Antibody Fv variants against streptococcal RepA

This site on the replication-associated protein RepA from Streptococcus mixes opposite charges with exposed hydrophobic side chains on a largely helical surface. A binder has to cover the nonpolar parts while finding partners for the acidic and basic groups it takes away from water.

Target sequence: MDYCDDYYYYLPKALLFEEEYRDLSPYAIIFYILLLSKKEEAVEMGWVDDDGEIYLAYTREELAGMFGFSTSRITNLKYRLQIADLITVYKHNPLLHQPDRIYVKEL

Starting Fv: VH: QVQLQESGPGLVKPSQTLSLTCSFSGFSLSAPDTIAGWIRQPSGKGLEWLAHIRWRDSKRYNPSLKSRLTISKDTSKNQVSLKITSVTAADTAVYFCAHGDEDSDLYAYWGQGTLVTVSS VL: DIQMTQSTSSLSASVGDRVTITCRASQSINNALNWYQQKPGKAVKLLIYYADELQSGVPSRFSGSGSGTDYTLTISSLQQEDFATYFCQQERRYPLTFGQGTKLEIK

A model of the two together, with the target as the first chain:
Amino acid sequence: MDYCDDYYYYLPKALLFEEEYRDLSPYAIIFYILLLSKKEEAVEMGWVDDDGEIYLAYTREELAGMFGFSTSRITNLKYRLQIADLITVYKHNPLLHQPDRIYVKEL
Amino acid sequence: QVQLQESGPGLVKPSQTLSLTCSFSGFSLSAPDTIAGWIRQPSGKGLEWLAHIRWRDSKRYNPSLKSRLTISKDTSKNQVSLKITSVTAADTAVYFCAHGDEDSDLYAYWGQGTLVTVSS
Amino acid sequence: DIQMTQSTSSLSASVGDRVTITCRASQSINNALNWYQQKPGKAVKLLIYYADELQSGVPSRFSGSGSGTDYTLTISSLQQEDFATYFCQQERRYPLTFGQGTKLEIK
């Protein structure tokens, strides 16, 4: 499924109308859409696990810079999307100096 | 500074409706990432979440109070209100309002609370 | 409903002590767990959100940890102003629920 084109990001209607998503703020919705749009780039970056699932490995600082949010807001938005079961975050091993892996559920 | 102030009746008779108002300063309830809610602490024990209201007037209520609760907000007055109908002695508690946004979590800021006693 | 249990209702400690307060959820809450501090006559203060994220303005001696059903608040070196009651709260499922509280008293 296409998540965007050259001019538009696509907003799944479920985010506005389904009961499980009604507590999402506009910032959380926008953040989720932006994360979805990064999945093609993730494949180019080699961010595919051993089971063939695409993940995002952007740091909090990279996400903040890309999307124009503070790092504090990125932290909270990741929390909101996890509560809504729209993303799953696996924390990095600090000894490996790798960012968290973010798996984005498709609607 | 963000400040929250609860206002309530102090004493309410059984079967009446309890009305509470929370006034906010240092912050606007019209911002699209806000949450505001009510928590109570009955005498002697822990905190009980009652209700909250979010952007798009999305409301959540504690089902243990069934349909007795009504939460609303008035963004022009920067206030959130709670009504509890058909009160009994079990509704005697300190009532807190609380607020949060997307730069903090759910209830980052609380009022000092207002005591409401339900007594004949 | 998800029940939150703080098995210790009261804890005595001295200034400078390392203190841990525990909280157990009746089912997994995927780090949707917050910690609050309550002092008589004062507004309740958020300390930790999402199990381990420190709220702005909270001293670094406070930290959170845990996963699944078991969560811990740690104060690394207790200060005079830290004598208070501490509550955990889950936000995984409605209704939102709190632990009974742990009162931290001066020894």
């Amino acid at each position: 499924m296409d998540y965007c084109d050259d001019y538009y990001y696509y907003l799944p209607k479920a985010l506005l109308f389904e009961e499980e998503y009604r507590d999402l703020s506009p910032y959380a919705i926008i953040f989720y859409i932006l994360l979805l749009s990064k999945k093609e780039e993730a494949v180019e970056m080699g961010w595919v696990d051993d089971d063939g699932e695409i993940y995002l490995a952007y740091t909090r600082e990279e996400l903040a810079g890309m999307f124009g949010f503070s790092t504090s807001r990125i932290t909270n938005l990741k929390y909101r999307l996890q509560i809504a079961d729209l993303i799953t975050v696996y924390k990095h091993n600090p000894l490996l100096h790798q960012p968290d892996r973010i798996y984005v559920k498709e609607l | 500074q963000v400040q929250l102030q609860e206002s309530g009746p102090g004493l309410v008779k059984p079967s009446q409706t309890l009305s509470l108002t929370c006034s906010f300063s240092g912050f606007s309830l019209s911002a699209p990432d806000t949450i505001a809610g009510w928590i109570r602490q009955p005498s002697g024990k822990g905190l009980e979440w009652l209700a909250h209201i979010r952007w798009r007037d999305s409301k959540r209520y504690n089902p243990s109070l069934k349909s007795r609760l009504t939460i609303s907000k008035d963004t022009s007055k920067n206030q959130v209100s709670l009504k509890i109908t058909s009160v009994t002695a079990a509704d005697t508690a300190v009532y807190f309002c609380a607020h949060g946004d997307e730069d903090s979590d759910l209830y980052a800021y609380w009022g000092q609370g207002t005591l409401v006693t339900v007594s004949s | 409903d998800i029940q939150m249990t703080q098995s210790t209702s009261s804890l005595s400690a001295s200034v400078g002590d390392r203190v841990t307060i525990t909280c157990r959820a009746s089912q997994s809450i995927n780090n949707a767990l917050n910690w609050y501090q309550q002092k008589p006559g004062k507004a309740v203060k958020l300390l930790i959100y999402y199990a381990d994220e420190l709220q702005s303005g909270v001293p670094s001696r406070f930290s959170g940890s845990g996963s699944g059903t078991d969560y811990t608040l740690t104060i690394s070196s207790l200060q005079q102003e830290d004598f208070a009651t501490y509550f955990c709260q889950q936000e995984r499922r409605y209704p939102l629920t709190f632990g009974q509280g742990t009162k931290l008293e001066i020894k």

All structures and effects on binding here are a prediction model's estimates, plausible but not measured. Binder residues are marked HC (heavy chain) or LC (light chain), and unmarked residues belong to RepA. Numbering runs sequentially along each chain and follows no antibody scheme. Each step is made from and compared with the reference, the best design so far, which is initially the starting Fv.

1. HC R60Y replaces a CDR-H2 arginine that forms salt bridges with E19 and D23, hydrogen-bonds to the E19 backbone and rests against the like-charged R22. Computed binding goes down sharply, and the substitution is dropped. The variant has no reliable predicted placement, but the likely cost is the loss of a positive charge beside two carboxylates.

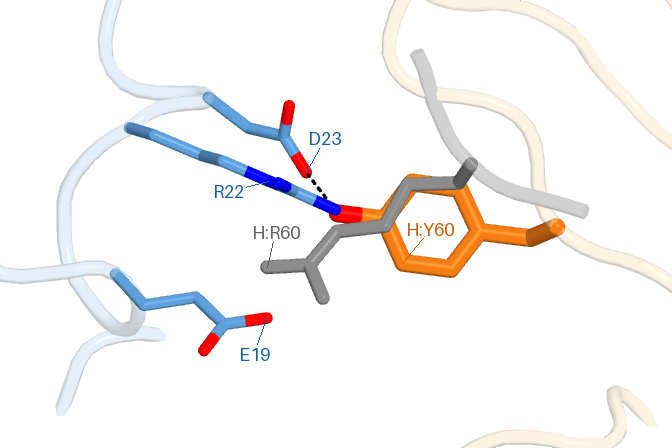
HC R60Y beside E19, R22 and D23, with the old side chain in gray, the new one in orange and target residues in blue. Each close-up shows one of several predicted models, with close polar atoms joined by dashes; the text follows the consensus of the predictions, so the two can differ.

2. HC R54Y/HC D101G/LC L33R changes three loops. In the reference, HC R54 pairs with D23 but lies near the positive R80, HC D101 has no persistent target contact, and LC L33 grazes Y79. The combination is a poorer predicted binder and is not kept. HC Y54 still lies against D23, the HC G101 backbone hydrogen-bonds to R80, and LC R33 finds no lasting partner. Elsewhere, some hydrogen bonds form, but CDR-H1 loses packing against P26 and Y27. The decline cannot be assigned to any one substitution.

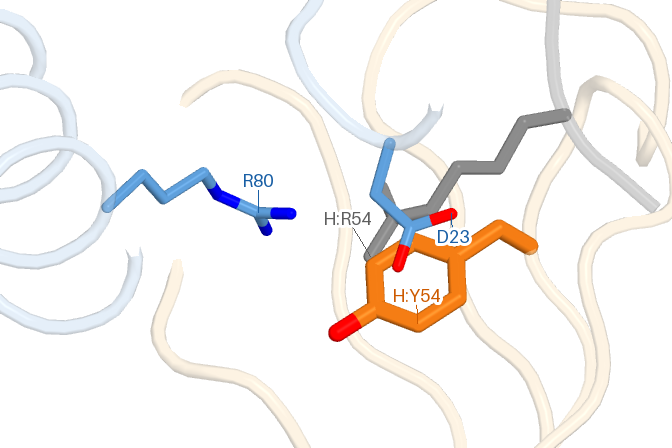
HC R54Y with target residues D23 and R80.

3. HC D33G removes a CDR-H1 side chain that lies against Y27 and forms a salt bridge with R73. This is expected to reduce affinity greatly, so the reference stands. No dependable pose emerges. In this background the aspartate may anchor the loop, and glycine may also make it too flexible.

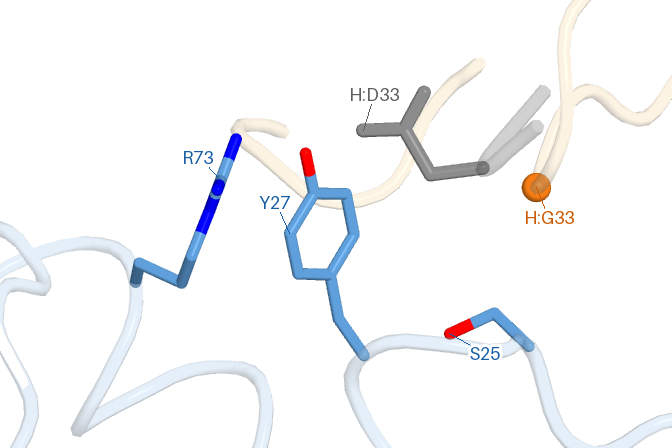
HC D33G with target residues S25, Y27 and R73.

4. LC E91L replaces a CDR-L3 glutamate that hydrogen-bonds to Y79, contacts both Y79 and I83, and pairs with R80. The substitution is predicted to be very harmful and is discarded. The complex cannot be modelled with confidence. Leucine could suit the hydrophobic neighbours, so the missing polar interactions are the probable cause.

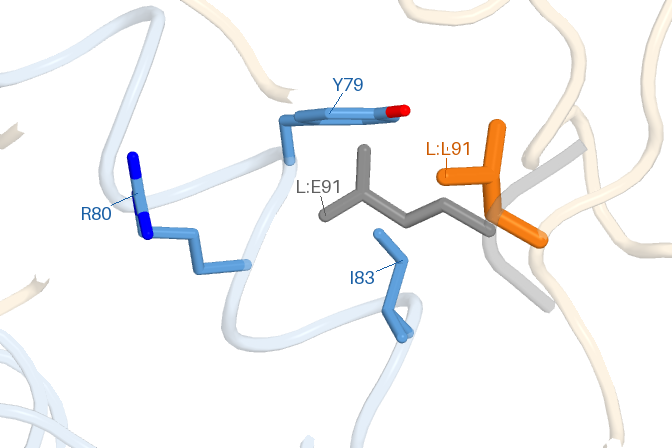
LC E91L with target residues Y79, R80 and I83.

5. HC D101Y puts an aromatic ring at a CDR-H3 position that has no consistent contact with RepA. The result is a far poorer predicted binder, and the aspartate stays. The pose is uncertain, and direct contacts do not explain the loss. The ring may disturb the shape of the loop.

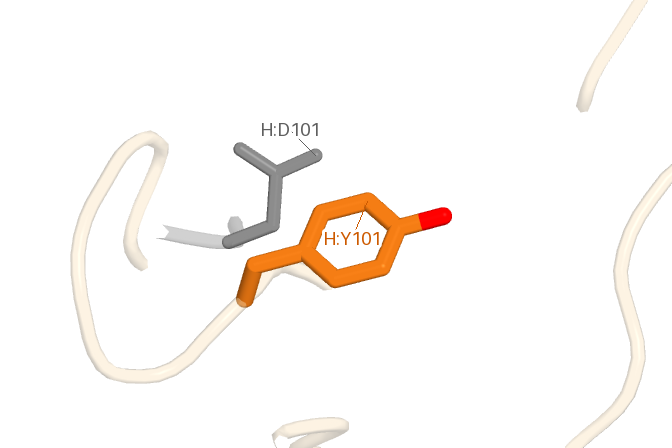
HC D101Y, with no target residue close enough to be drawn.

6. HC S58K replaces a small CDR-H2 residue that hydrogen-bonds to D23. Computed binding falls steeply, leaving the reference unchanged. No trustworthy pose is available. Although a positive charge looks complementary to D23, lysine may be too long here, and it adds charge to a loop that already holds HC R54, HC R56 and HC R60.

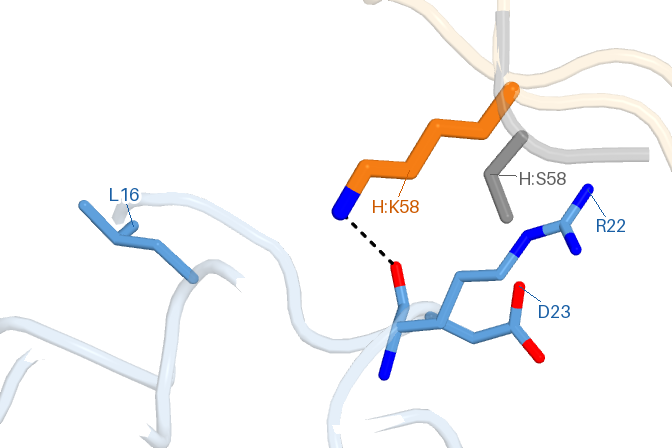
HC S58K with target residues L16, R22 and D23.

7. HC R60Q exchanges the arginine that pairs with E19 and D23 for a neutral amide. It is expected to reduce affinity by a large margin and is set aside. Again the placement is unreliable. Glutamine and tyrosine can both donate hydrogen bonds, so their shared outcome suggests that arginine's charge or reach is what matters.

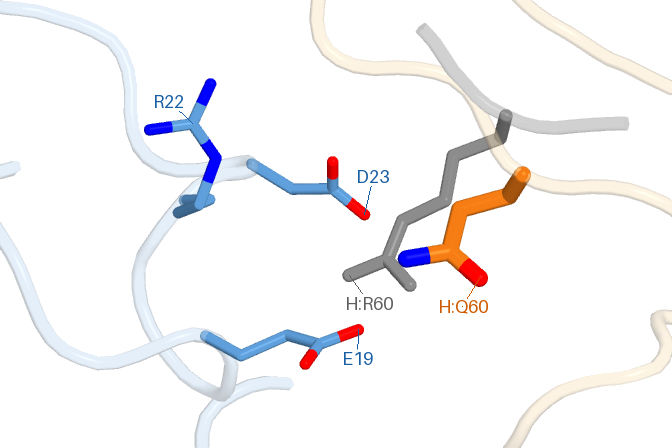
HC R60Q with target residues E19, R22 and D23.

8. HC D105Y replaces a CDR-H3 aspartate that forms a salt bridge with R80. The change is predicted to be harmless but offers no advantage, so it is not adopted. HC Y105 only brushes R80, and LC E53 loses its contact with T75. This salt bridge appears dispensable, perhaps because LC E91 also pairs with R80.

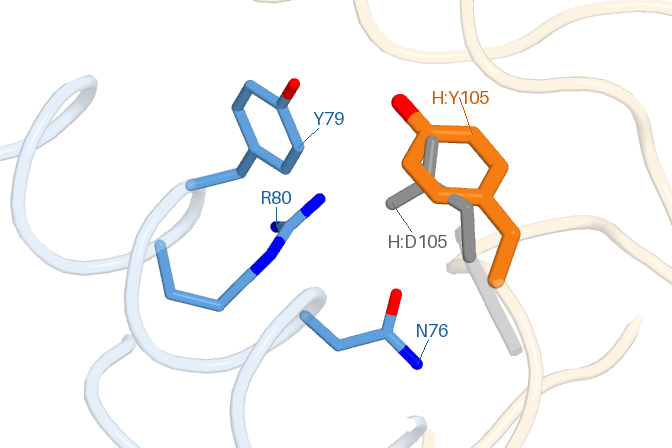
HC D105Y with target residues N76, Y79 and R80.

9. LC A32I enlarges a CDR-L1 side chain that sits against I83. The variant is a better predicted binder and becomes the reference. LC I32 reaches Y79 as well as I83, and fuller coverage of this hydrophobic patch probably accounts for the gain. Other contacts appear too: LC Y50 meets K91, LC E53 forms a salt bridge with RepA's own R60, and LC R92 hydrogen-bonds to the Q82 backbone.

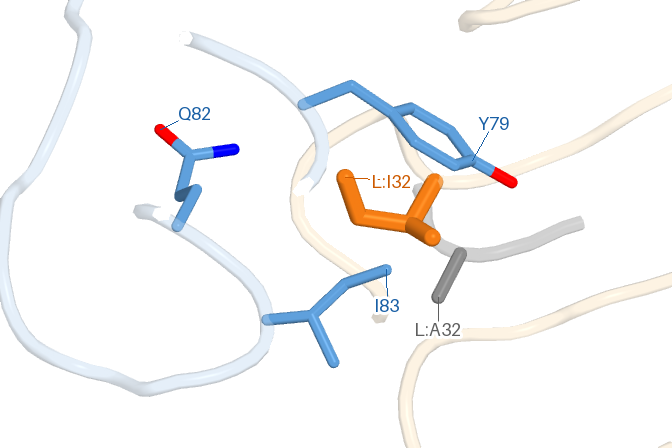
LC A32I with target residues Y79, Q82 and I83.

10. LC I32R places a long, charged side chain where isoleucine covers Y79 and I83. Computed binding drops markedly, and isoleucine is retained. The prediction settles on no clear pose. Together with step 9, this suggests that the position favors moderate nonpolar bulk and copes badly with arginine's length or charge.

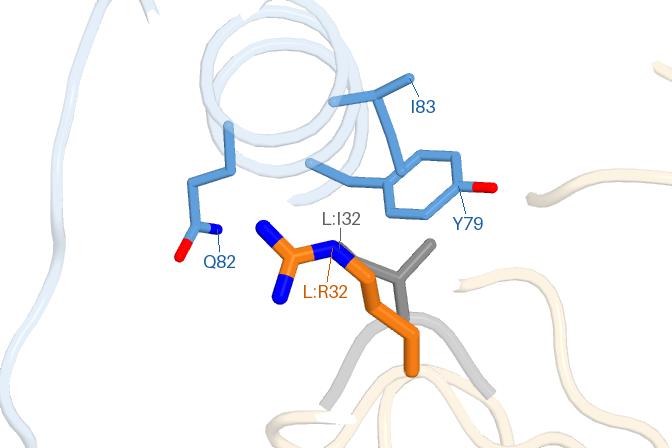
LC I32R with target residues Y79, Q82 and I83.

11. HC D105L replaces an aspartate that, in the current reference, hydrogen-bonds to N76 and holds R80 through both a salt bridge and a backbone hydrogen bond. Predicted affinity is about the same, and the reference stays. HC L105 lies against N76 and Y79, while the HC D101 backbone picks up R80. New nonpolar contact may offset the lost polar bonds, though contacts also shift around R22 and Y27.

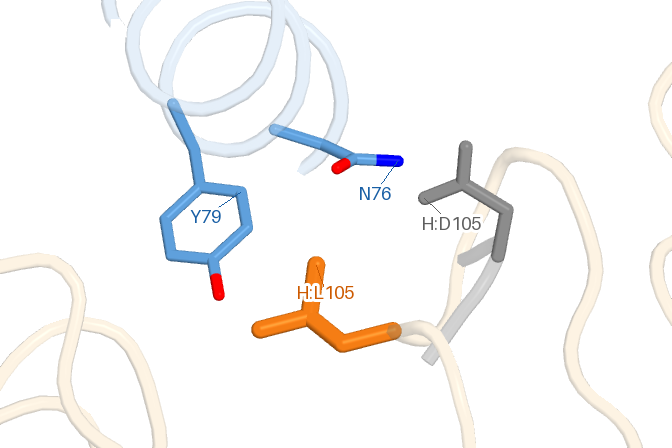
HC D105L with target residues N76 and Y79, the old binder laid onto the new pose.

12. LC E91L is now made alongside LC I32, with the glutamate still bonding to Y79 and R80 and touching I83. The substitution is again predicted to be very harmful and is rejected. LC L91 makes only glancing contact with Y79 and I83, so it seems to give up the polar bonds without gaining packing. R80 pairs with HC D33, which evidently does not compensate.

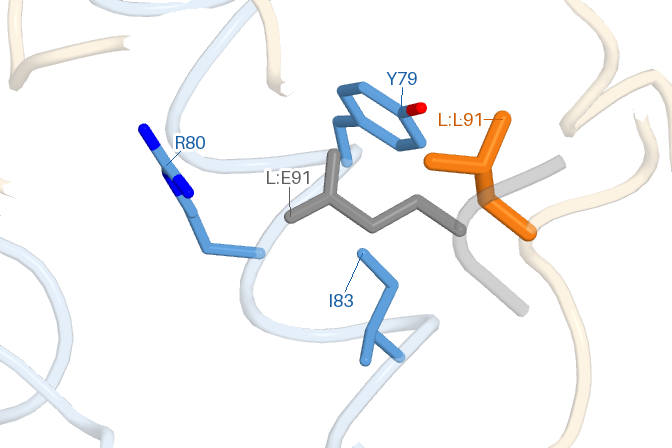
LC E91L beside target residues Y79, R80 and I83.

13. HC D105Y is repeated in the LC I32 background, where the aspartate engages N76 and R80. Computed binding is essentially level, and the variant is not carried forward. HC Y105 rests against N76 and Y79 and hydrogen-bonds to the N76 backbone, while contacts elsewhere with R22, D23 and Y27 are lost. Aspartate, leucine and tyrosine fare alike, which points to a permissive position.

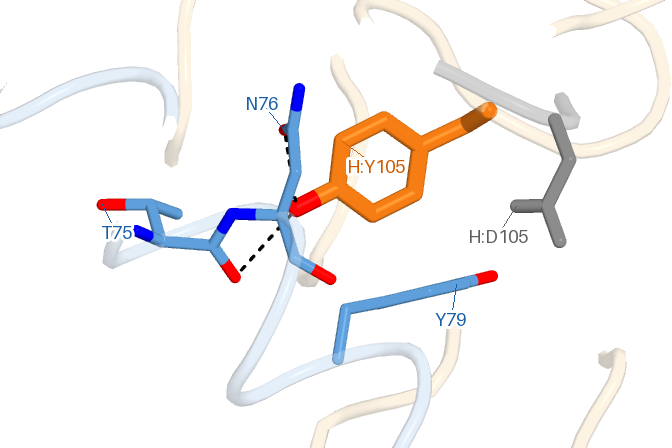
HC D105Y with target residues T75, N76 and Y79, the old binder laid onto the new pose.

14. HC D33G/D105G/L106F removes two carboxylates and enlarges a hydrophobic side chain. In this reference HC D33 lies against S25 and Y27, with no salt bridge to R73. HC D105 engages N76 and R80, and HC L106 skims R80. The combination is expected to enhance affinity and becomes the reference. HC F106 packs against R80 and I83, both glycines make only slight contact, and CDR-H2 rearranges its hydrogen bonds around R22 and D23. The ring is a plausible source of the gain, with the glycines perhaps making room, but no variant isolates it. The contrast with step 3 suggests that the cost of HC D33G depends on its surroundings.

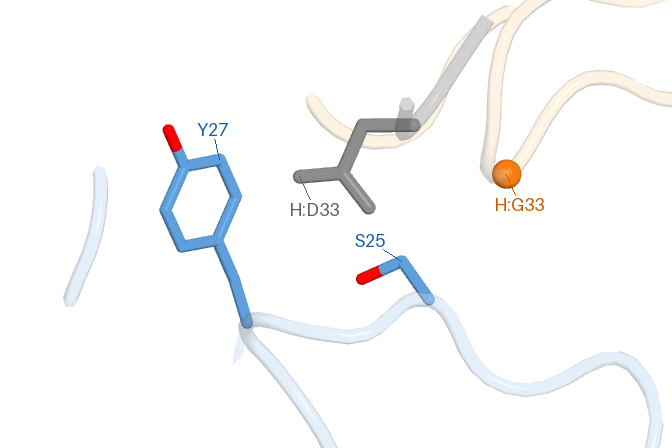
HC D33G with target residues S25 and Y27.

15. HC G33A adds a methyl group where glycine lightly touches S25 and R80. The effect on predicted binding is neutral, and glycine stays. HC A33 makes only marginal contact with D23, S25 and R80. LC Y49 gains packing against Y79, while LC N30 loses hydrogen bonds to Q82 and V89. Either small residue seems to fit this background.

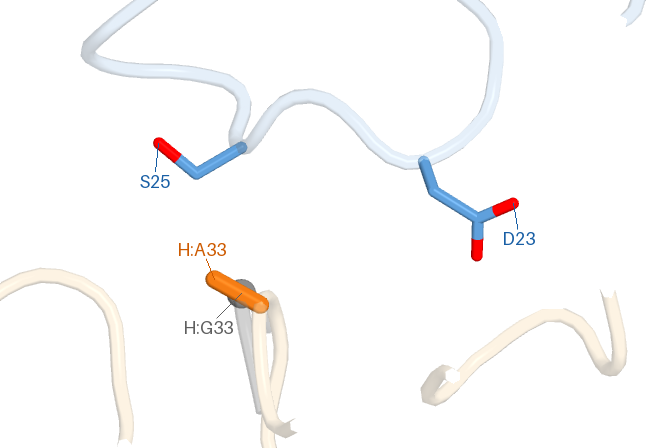
HC G33A with target residues D23 and S25.

16. HC R54Y, this time alone, replaces an arginine that lies against D23 without a salt bridge and remains close to R80. Computed binding goes up, and the variant becomes the reference. HC Y54 keeps the D23 contact and HC R60 regains its salt bridge to D23, although HC R56 and LC N30 lose hydrogen bonds. Relief of repulsion with R80 is a likely reason for the gain. The decline in step 2 may therefore reflect the accompanying substitutions, or a background in which HC R54 still pairs with D23.

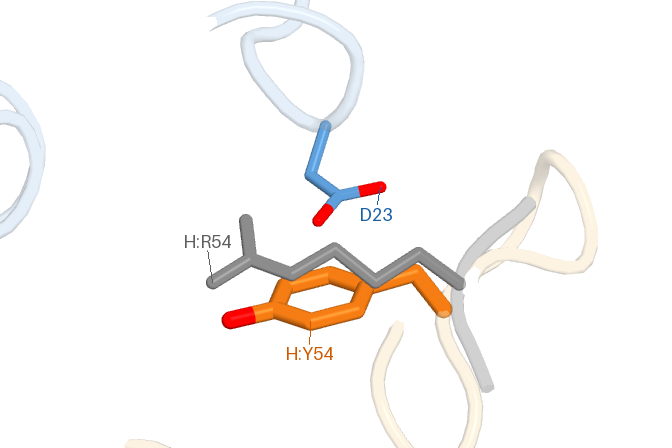
HC R54Y with target residue D23.

The best design of the series is that of step 16, carrying HC D33G/R54Y/D105G/L106F and LC A32I. It is a far better predicted binder than the starting Fv, and its interface is modelled with confidence.

Final Fv: VH: QVQLQESGPGLVKPSQTLSLTCSFSGFSLSAPGTIAGWIRQPSGKGLEWLAHIYWRDSKRYNPSLKSRLTISKDTSKNQVSLKITSVTAADTAVYFCAHGDEDSGFYAYWGQGTLVTVSS VL: DIQMTQSTSSLSASVGDRVTITCRASQSINNILNWYQQKPGKAVKLLIYYADELQSGVPSRFSGSGSGTDYTLTISSLQQEDFATYFCQQERRYPLTFGQGTKLEIK

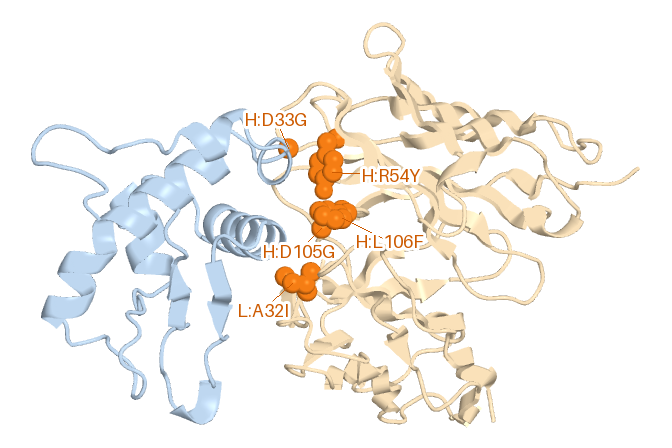
The whole final complex, with RepA in pale blue, the binder in pale orange and the side chains that differ from the start as orange spheres.

Against this target, the predictions favor nonpolar cover over Y79, I83 and the side of R80. Isoleucine at LC 32 has direct support, whereas phenylalanine at HC 106 is supported only together with glycines at HC 33 and HC 105. Within that patch, LC 91 does better as glutamate, which hydrogen-bonds to Y79. Around D23, the favored set is arginine at HC 60, a small serine at HC 58 and, in the final background, a neutral tyrosine at HC 54. The modelled interface also includes salt bridges from HC D103 to R73, from LC D52 and LC E53 to K91, and from LC R92 and LC R93 to D85, though no step tests them.

The predictions argue against neutralizing HC R60, swapping LC E91 for a hydrophobic residue, placing long cations at HC 58 or LC 32, and putting a bulky ring at HC 101. HC 105 tolerates varied chemistry, and HC 33 is best made small only together with the accompanying CDR-H3 substitutions.